How does a small protein hold on to a surface where oily side chains lie next to charged ones and to stretches of polar backbone? It has to cover the nonpolar parts without crowding them, and without stranding polar groups away from water. That is the problem at this site on the pre-tape measure chaperone protein from Dolichocephalovirinae.

Here is the target: MSTVLDDLFATNTTAEEDGVWVDVTATLKLKVRAYSAKVVGDLRDKLTKPYQMLLRQNLKIPDEQNEDIALKVIAGGVLADWKGLTAKNQDGVEVDVPFTAETAYDYLKRLPKLANFIVGVATDSTFFKDEELREDGAKN

And here is our starting design, a 65-residue minibinder: MTIAEILREEYEKLGVDREEELEGLEEDVSPEEVENFLRTLGRFSSPPLAIAFIDLFIELYKEAR

Every structure and outcome here is computed, and nothing rests on a binding measurement.

In the starting model, the binder's third helix and the loop before it lie against target residues Val24, Leu114, Phe117 and Phe127, with the target's Arg110 and Lys113 alongside. Its second helix reaches the target backbone at Asp23 and Thr25. Each trial makes a substitution in the incumbent, the best design so far, and is judged against it.

## Trial 1

We begin with Leu56Tyr, which is expected to reduce affinity sharply. The binder's Leu56, on the third helix, rests against the target's Val24, Leu114 and Phe117. With tyrosine, the model finds no reliable placement for the binder. Perhaps a rigid ring with a polar tip does not fit among these nonpolar neighbors.

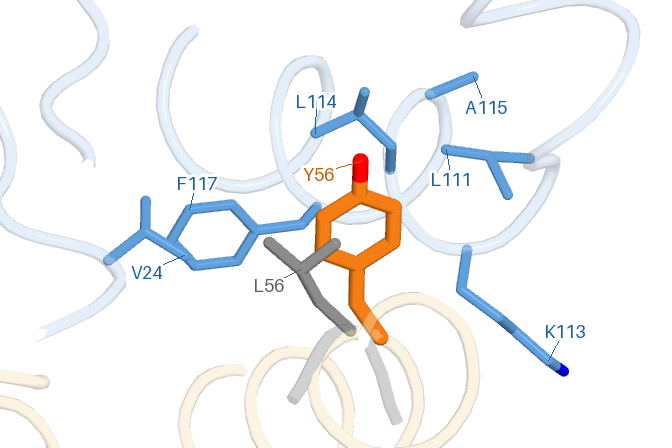
Leu56Tyr overlaid on the incumbent's pose near Val24, Leu114 and Phe117, with the old side chain gray, the new one orange and target residues blue. Each close-up shows one of several predicted models, with close polar atoms joined by dashes; the description keeps to bonds found in a majority of the models.

## Trial 2

Leu56Trp makes the binder far less likely to bind, by the model. Tryptophan offers more nonpolar surface than leucine to the same target residues, yet no dependable complex emerges. Extra surface helps only where there is room, and room seems limited here. We keep the starting design.

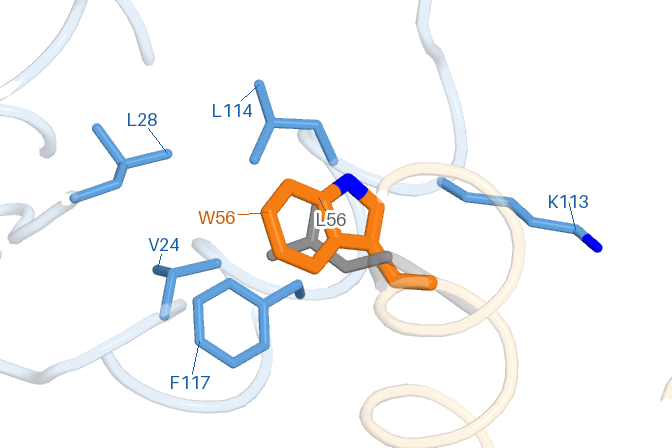
Leu56Trp with the target's Val24, Leu28, Leu114 and Phe117.

## Trial 3

Tyr61Ile is computed to be strongly favorable, and it gives us a new incumbent. Position 61 is on the third helix, but neither residue makes lasting contact with the target. Elsewhere, the binder's Phe44 gains contact with target Val22, while its Asn36 loses a hydrogen bond to the Thr25 backbone. The contacts do not explain so large a gain; isoleucine may alter how the binder's own helices settle together.

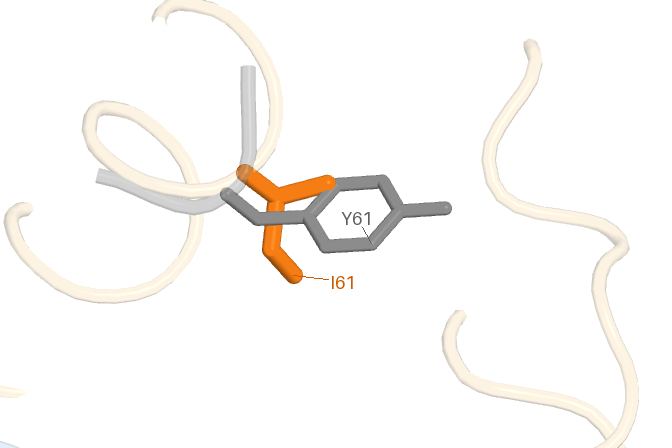
Tyr61Ile, with no target residue near enough to be drawn.

## Trial 4

With Glu59Trp, we expect a large reduction in affinity. The binder's Glu59, also on the third helix, touches the target's Leu111, Pro112 and Lys113 and hydrogen bonds to the backbone of Lys113 and Leu114. A carboxylate is well suited to accepting bonds from backbone NH groups near the start of a helix. Tryptophan cannot play that part, and the model no longer settles on a complex.

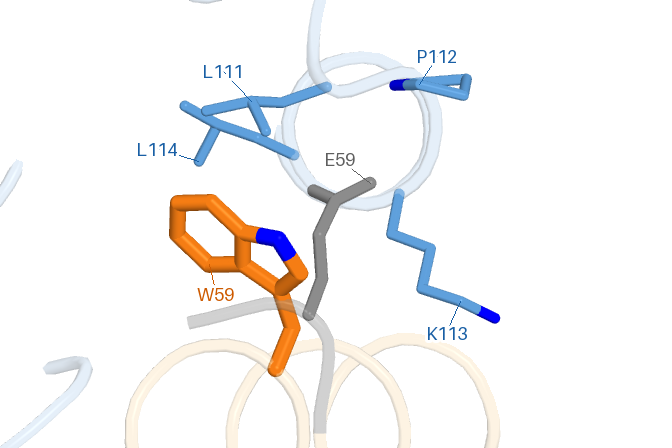
Leu111, Pro112, Lys113 and Leu114 of the target around Glu59Trp.

## Trial 5

Leu56Ala is expected to enhance affinity, so it joins Tyr61Ile in the incumbent. Alanine gives up leucine's contacts with the target's Val24 and Lys113 but keeps Leu114 and Phe117. Now notice the neighbors: binder Phe57 reaches target Thr25, and binder Leu60 reaches Leu28 and Leu114. The smaller side chain plausibly lets the helix sit closer, so that other residues can share the work.

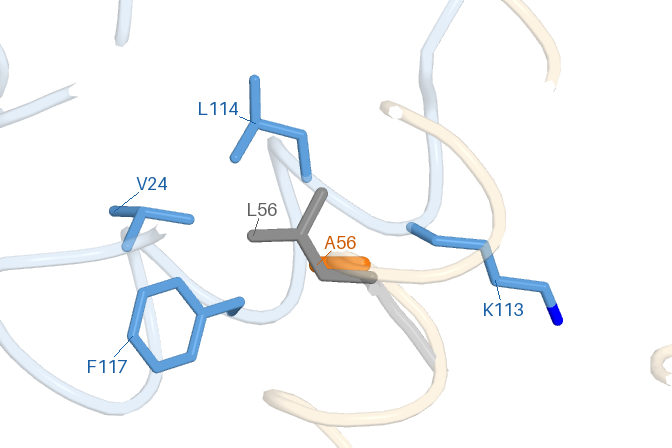
Leu56Ala beside the target's Val24, Lys113, Leu114 and Phe117.

## Trial 6

Asp55Glu is computed to be very unfavorable. Both acids sit on the third helix against the target's Lys113, and they differ only by a methylene group. The contacts leave this result unexplained, but it warns us that conserving charge does not make a substitution safe.

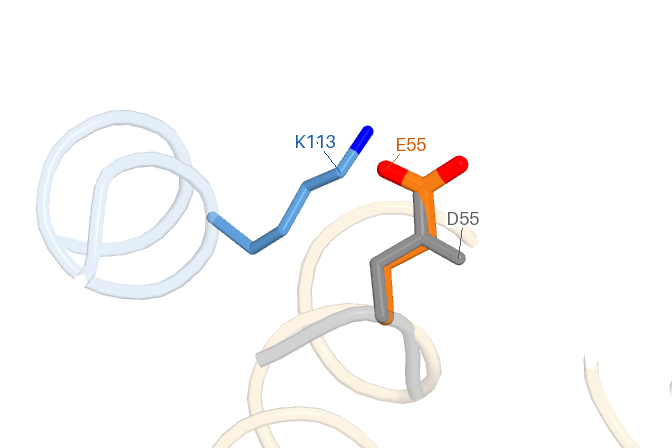
Asp55Glu next to the target's Lys113.

## Trial 7

Ala56Asn leaves the binder much less likely to bind, by the model. Alanine's methyl group lies against the target's Leu114 and Phe117, whereas asparagine yields no trustworthy pose. Asparagine is no larger than the original leucine, so polarity is the likelier trouble: its amide would face side chains that offer no hydrogen bonds. Ala56 stays.

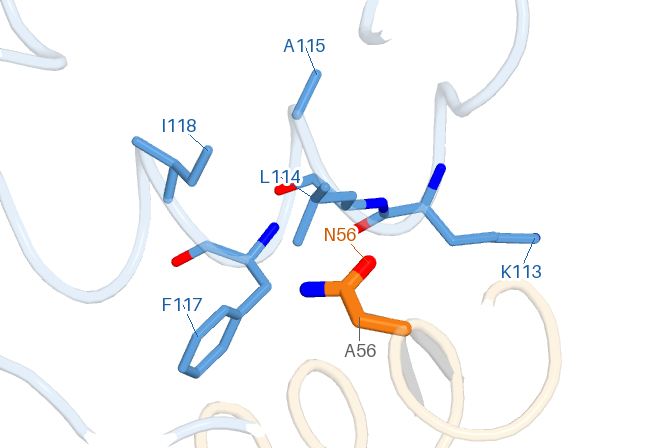
Ala56Asn superimposed on the incumbent's pose, near Lys113, Leu114, Phe117 and Ile118.

## Trial 8

Leu49Asn is expected to reduce affinity. Early in the third helix, leucine covers the target's Phe117, Gly120 and Phe127; asparagine retains only Gly120. The binder's Thr40, Phe44 and Ala52 also lose contacts, while its Glu33 and Asn36 gain hydrogen bonds to the target backbone at Ala26 and Thr25, respectively. Those bonds apparently do not repay the lost nonpolar packing, and we keep leucine.

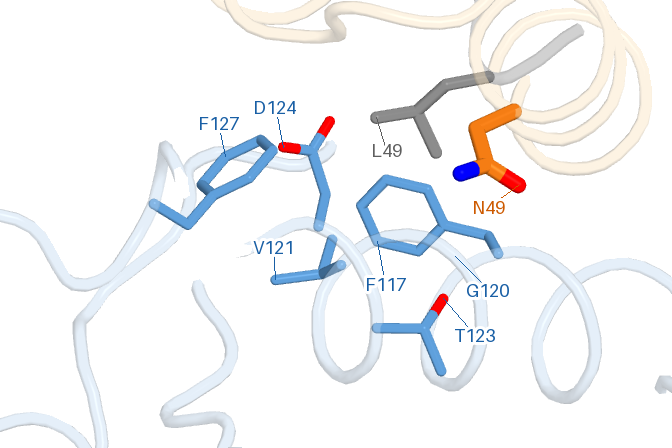
Leu49Asn with the target's Phe117, Gly120, Asp124 and Phe127.

## Trial 9

Glu63Ala leaves predicted affinity about the same, and the incumbent stands. Near the end of the third helix, glutamate forms a salt bridge with the target's Arg110 and leans on Leu111. Alanine loses the bridge and only grazes Leu111. An ion pair at the edge of an interface competes with water, which may be why this one seems dispensable.

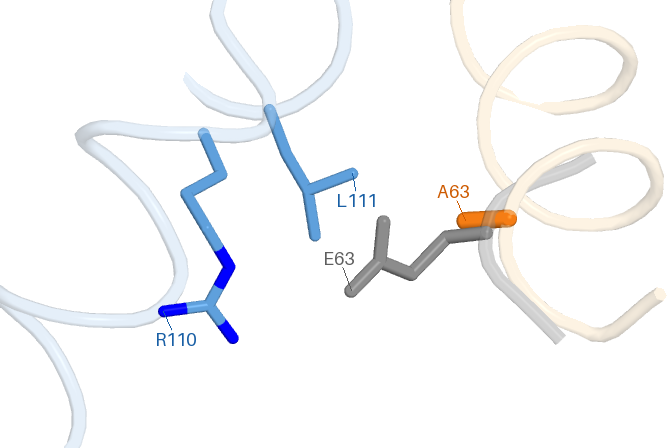
Glu63Ala opposite the target's Arg110 and Leu111.

## Trial 10

For Phe44Pro, the computed effect is severely unfavorable. From the loop before the third helix, the binder's phenylalanine reaches the target's Val22, Phe117 and Phe127. With proline, the binder has no convincing docked position. Proline has much less reach and also restricts the backbone, and either could be responsible.

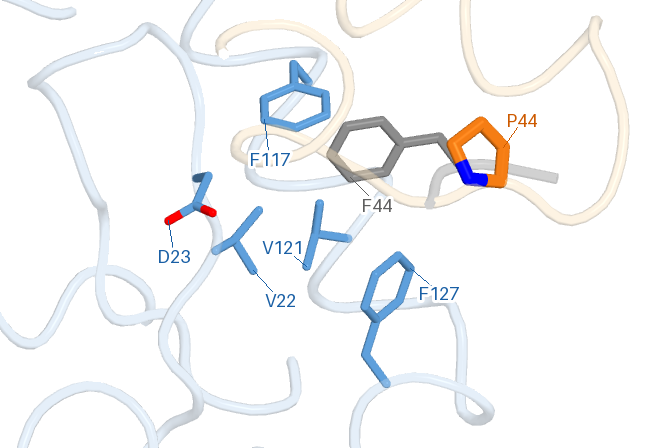
Phe44Pro laid over the incumbent's pose, near Val22, Phe117, Val121 and Phe127.

## Trial 11

Glu59Phe should, by the model, greatly reduce affinity. Phenylalanine might seem a fair partner for the target's Leu111, but its ring cannot replace glutamate's hydrogen bonds to the Lys113 and Leu114 backbone. As with tryptophan, no reliable complex is found.

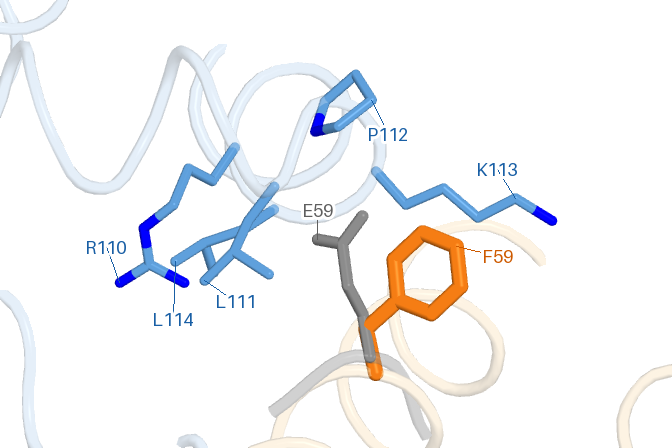
Glu59Phe beside target residues Arg110 through Leu114.

## Trial 12

Phe53Arg is computed to be highly unfavorable. The binder's Phe53, on the third helix, lies against the target's Val24 and Phe117. Arginine still touches Phe117 and adds a hydrogen bond to the Asp23 backbone, but it loses Val24, and binder Ala56 parts from Phe117. A new hydrogen bond looks like poor compensation for putting a charge into a nonpolar patch.

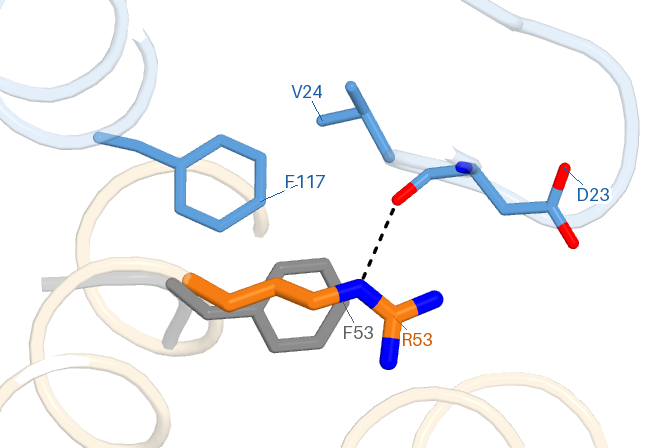
Phe53Arg with the target's Asp23, Val24 and Phe117.

## Trial 13

Ala56Pro makes binding far less likely in the model. Alanine's fit against the target's Leu114 and Phe117 gives way to an uncertain pose. Proline is small, but it lacks the backbone NH that a helix needs, so it probably distorts the very helix that carries most of the interface.

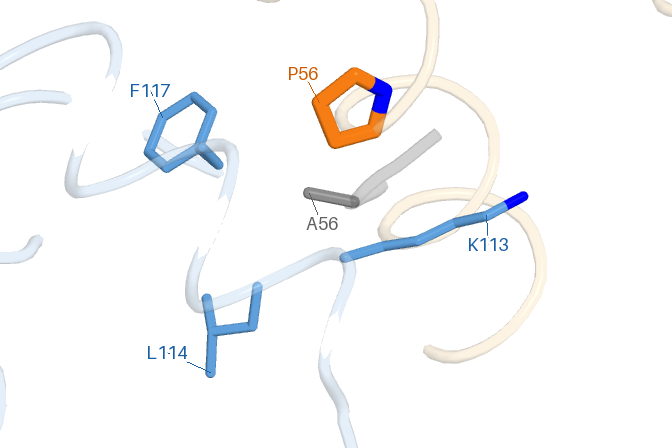
Ala56Pro near the target's Lys113, Leu114 and Phe117.

## Trial 14

Phe44Leu is computed to be roughly neutral, so Phe44 remains. Leucine keeps the target's Phe117 and Phe127 but lets go of Val22. Meanwhile, binder Thr40 leaves Asp23, and binder Glu33 meets Thr25 and Ala26, hydrogen bonding to the latter's backbone. Taken with the proline result, this suggests that the loop needs a sizable hydrophobic side chain, though not necessarily an aromatic one.

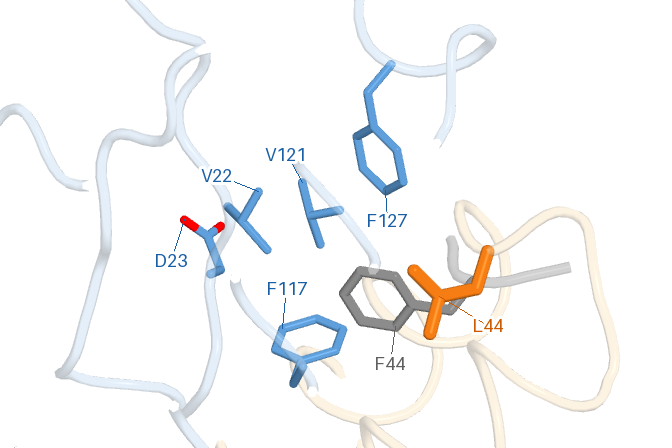
Val22, Phe117, Val121 and Phe127 of the target around Phe44Leu.

## Trial 15

A steep loss of affinity is expected from Glu59Arg, and the model cannot place the binder with any assurance. Arginine is polar, but it donates hydrogen bonds where glutamate accepts them from the target backbone. It would also bring positive charge near the target's Arg110 and Lys113. Polarity alone seems insufficient.

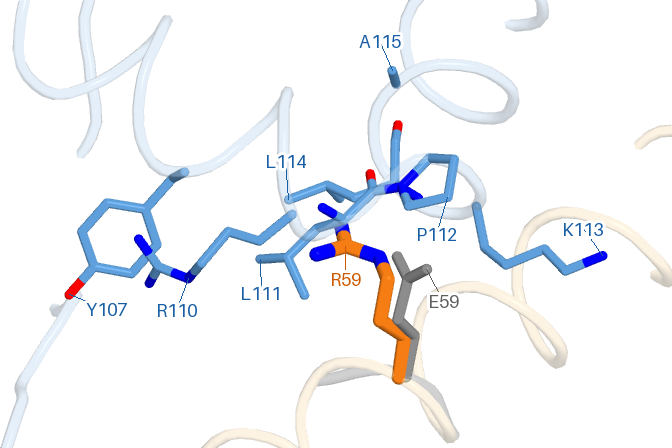
Glu59Arg overlaid on the incumbent's pose, near Arg110, Leu111, Lys113 and Leu114.

## Trial 16

With Phe57Met, the binder is about as likely to bind, by the model, and the incumbent is unchanged. Phenylalanine on the third helix touches the target's Thr25; the more flexible methionine reaches Val24 as well. However, binder Ala56 loses Phe117 and binder Leu60 loses Leu28, so gains and losses may simply cancel.

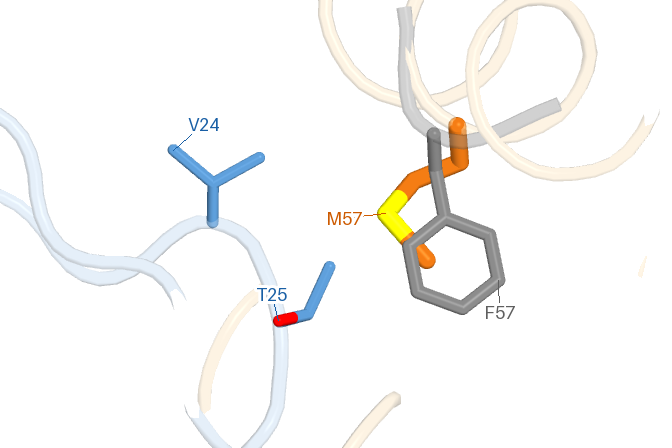
Phe57Met alongside the target's Val24 and Thr25.

## Trial 17

Glu63Asn has no appreciable effect on predicted affinity, and we retain glutamate. Asparagine stays in contact with the target's Leu111 but forms no salt bridge with Arg110. This agrees with the alanine result: the charge at position 63 appears to contribute little.

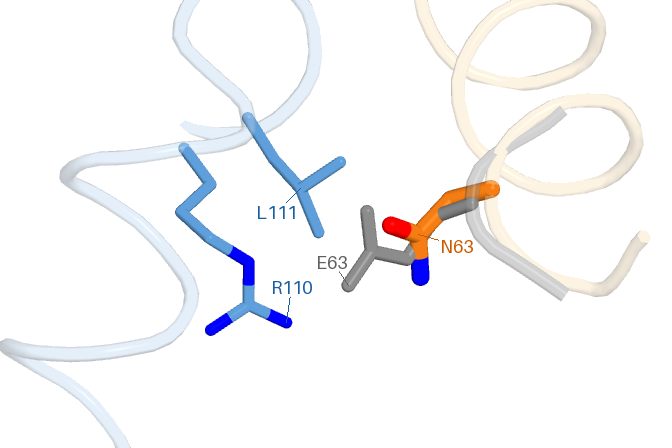
Glu63Asn facing the target's Arg110 and Leu111.

## Trial 18

Glu59Tyr is computed to be strongly unfavorable, with no credible pose. Tyrosine's hydroxyl can accept a hydrogen bond, but it sits at the far end of a rigid ring. It probably cannot meet the target's Lys113 and Leu114 backbone as the carboxylate does.

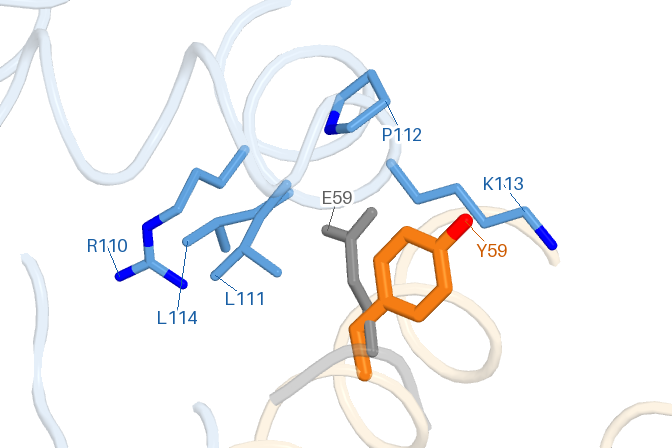
Glu59Tyr with the target's Arg110, Leu111, Lys113 and Leu114.

## Trial 19

Glu59Trp, now in a binder carrying Ala56, is again expected to reduce affinity greatly. Glutamate's hold on the target's Lys113 and Leu114 backbone is once more replaced by an unresolved pose. Whatever adjustment alanine allows, it does not appear to accommodate tryptophan here.

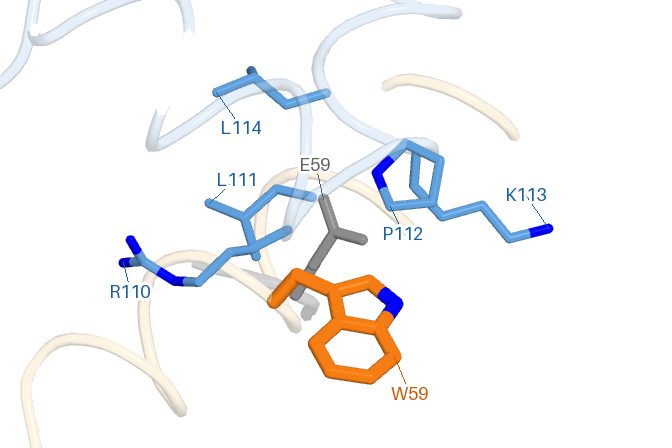
Glu59Trp near target residues Arg110 through Leu114.

## What the target asks of a binder

The best design carries Leu56Ala+Tyr61Ile. It has a confidently modelled interface and is far more likely to bind, by the model, than our starting design.

Here is its sequence: MTIAEILREEYEKLGVDREEELEGLEEDVSPEEVENFLRTLGRFSSPPLAIAFIDAFIELIKEAR

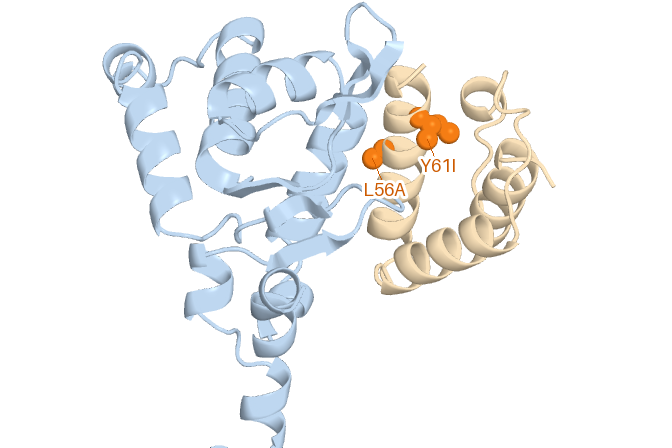
The final complex, with the target pale blue, the binder pale orange and the side chains that differ from the start as orange spheres.

The predictions favor nonpolar cover for the target's Phe117 and its neighbors, supplied by binder Phe44, Leu49 and Phe53, with Phe57 and Leu60 extending the contact. Leucine can serve at 44 and methionine at 57, but asparagine at 49 and arginine at 53 are disfavored. Position 56 does best with small, helix-friendly alanine; aromatic rings, asparagine and proline should be avoided there, as should proline at 44. Off the interface, isoleucine is strongly preferred to tyrosine at 61, for reasons the contacts do not reveal.

On the polar side, the predictions favor aspartate over glutamate at 55, and they tolerate losing the salt bridge at 63. They consistently favor glutamate at 59, although every replacement was larger, so we cannot separate lost hydrogen bonds from crowding. The modelled ideal is a close-fitting hydrophobic face, with a carboxylate beside it to meet the target's backbone at Lys113 and Leu114.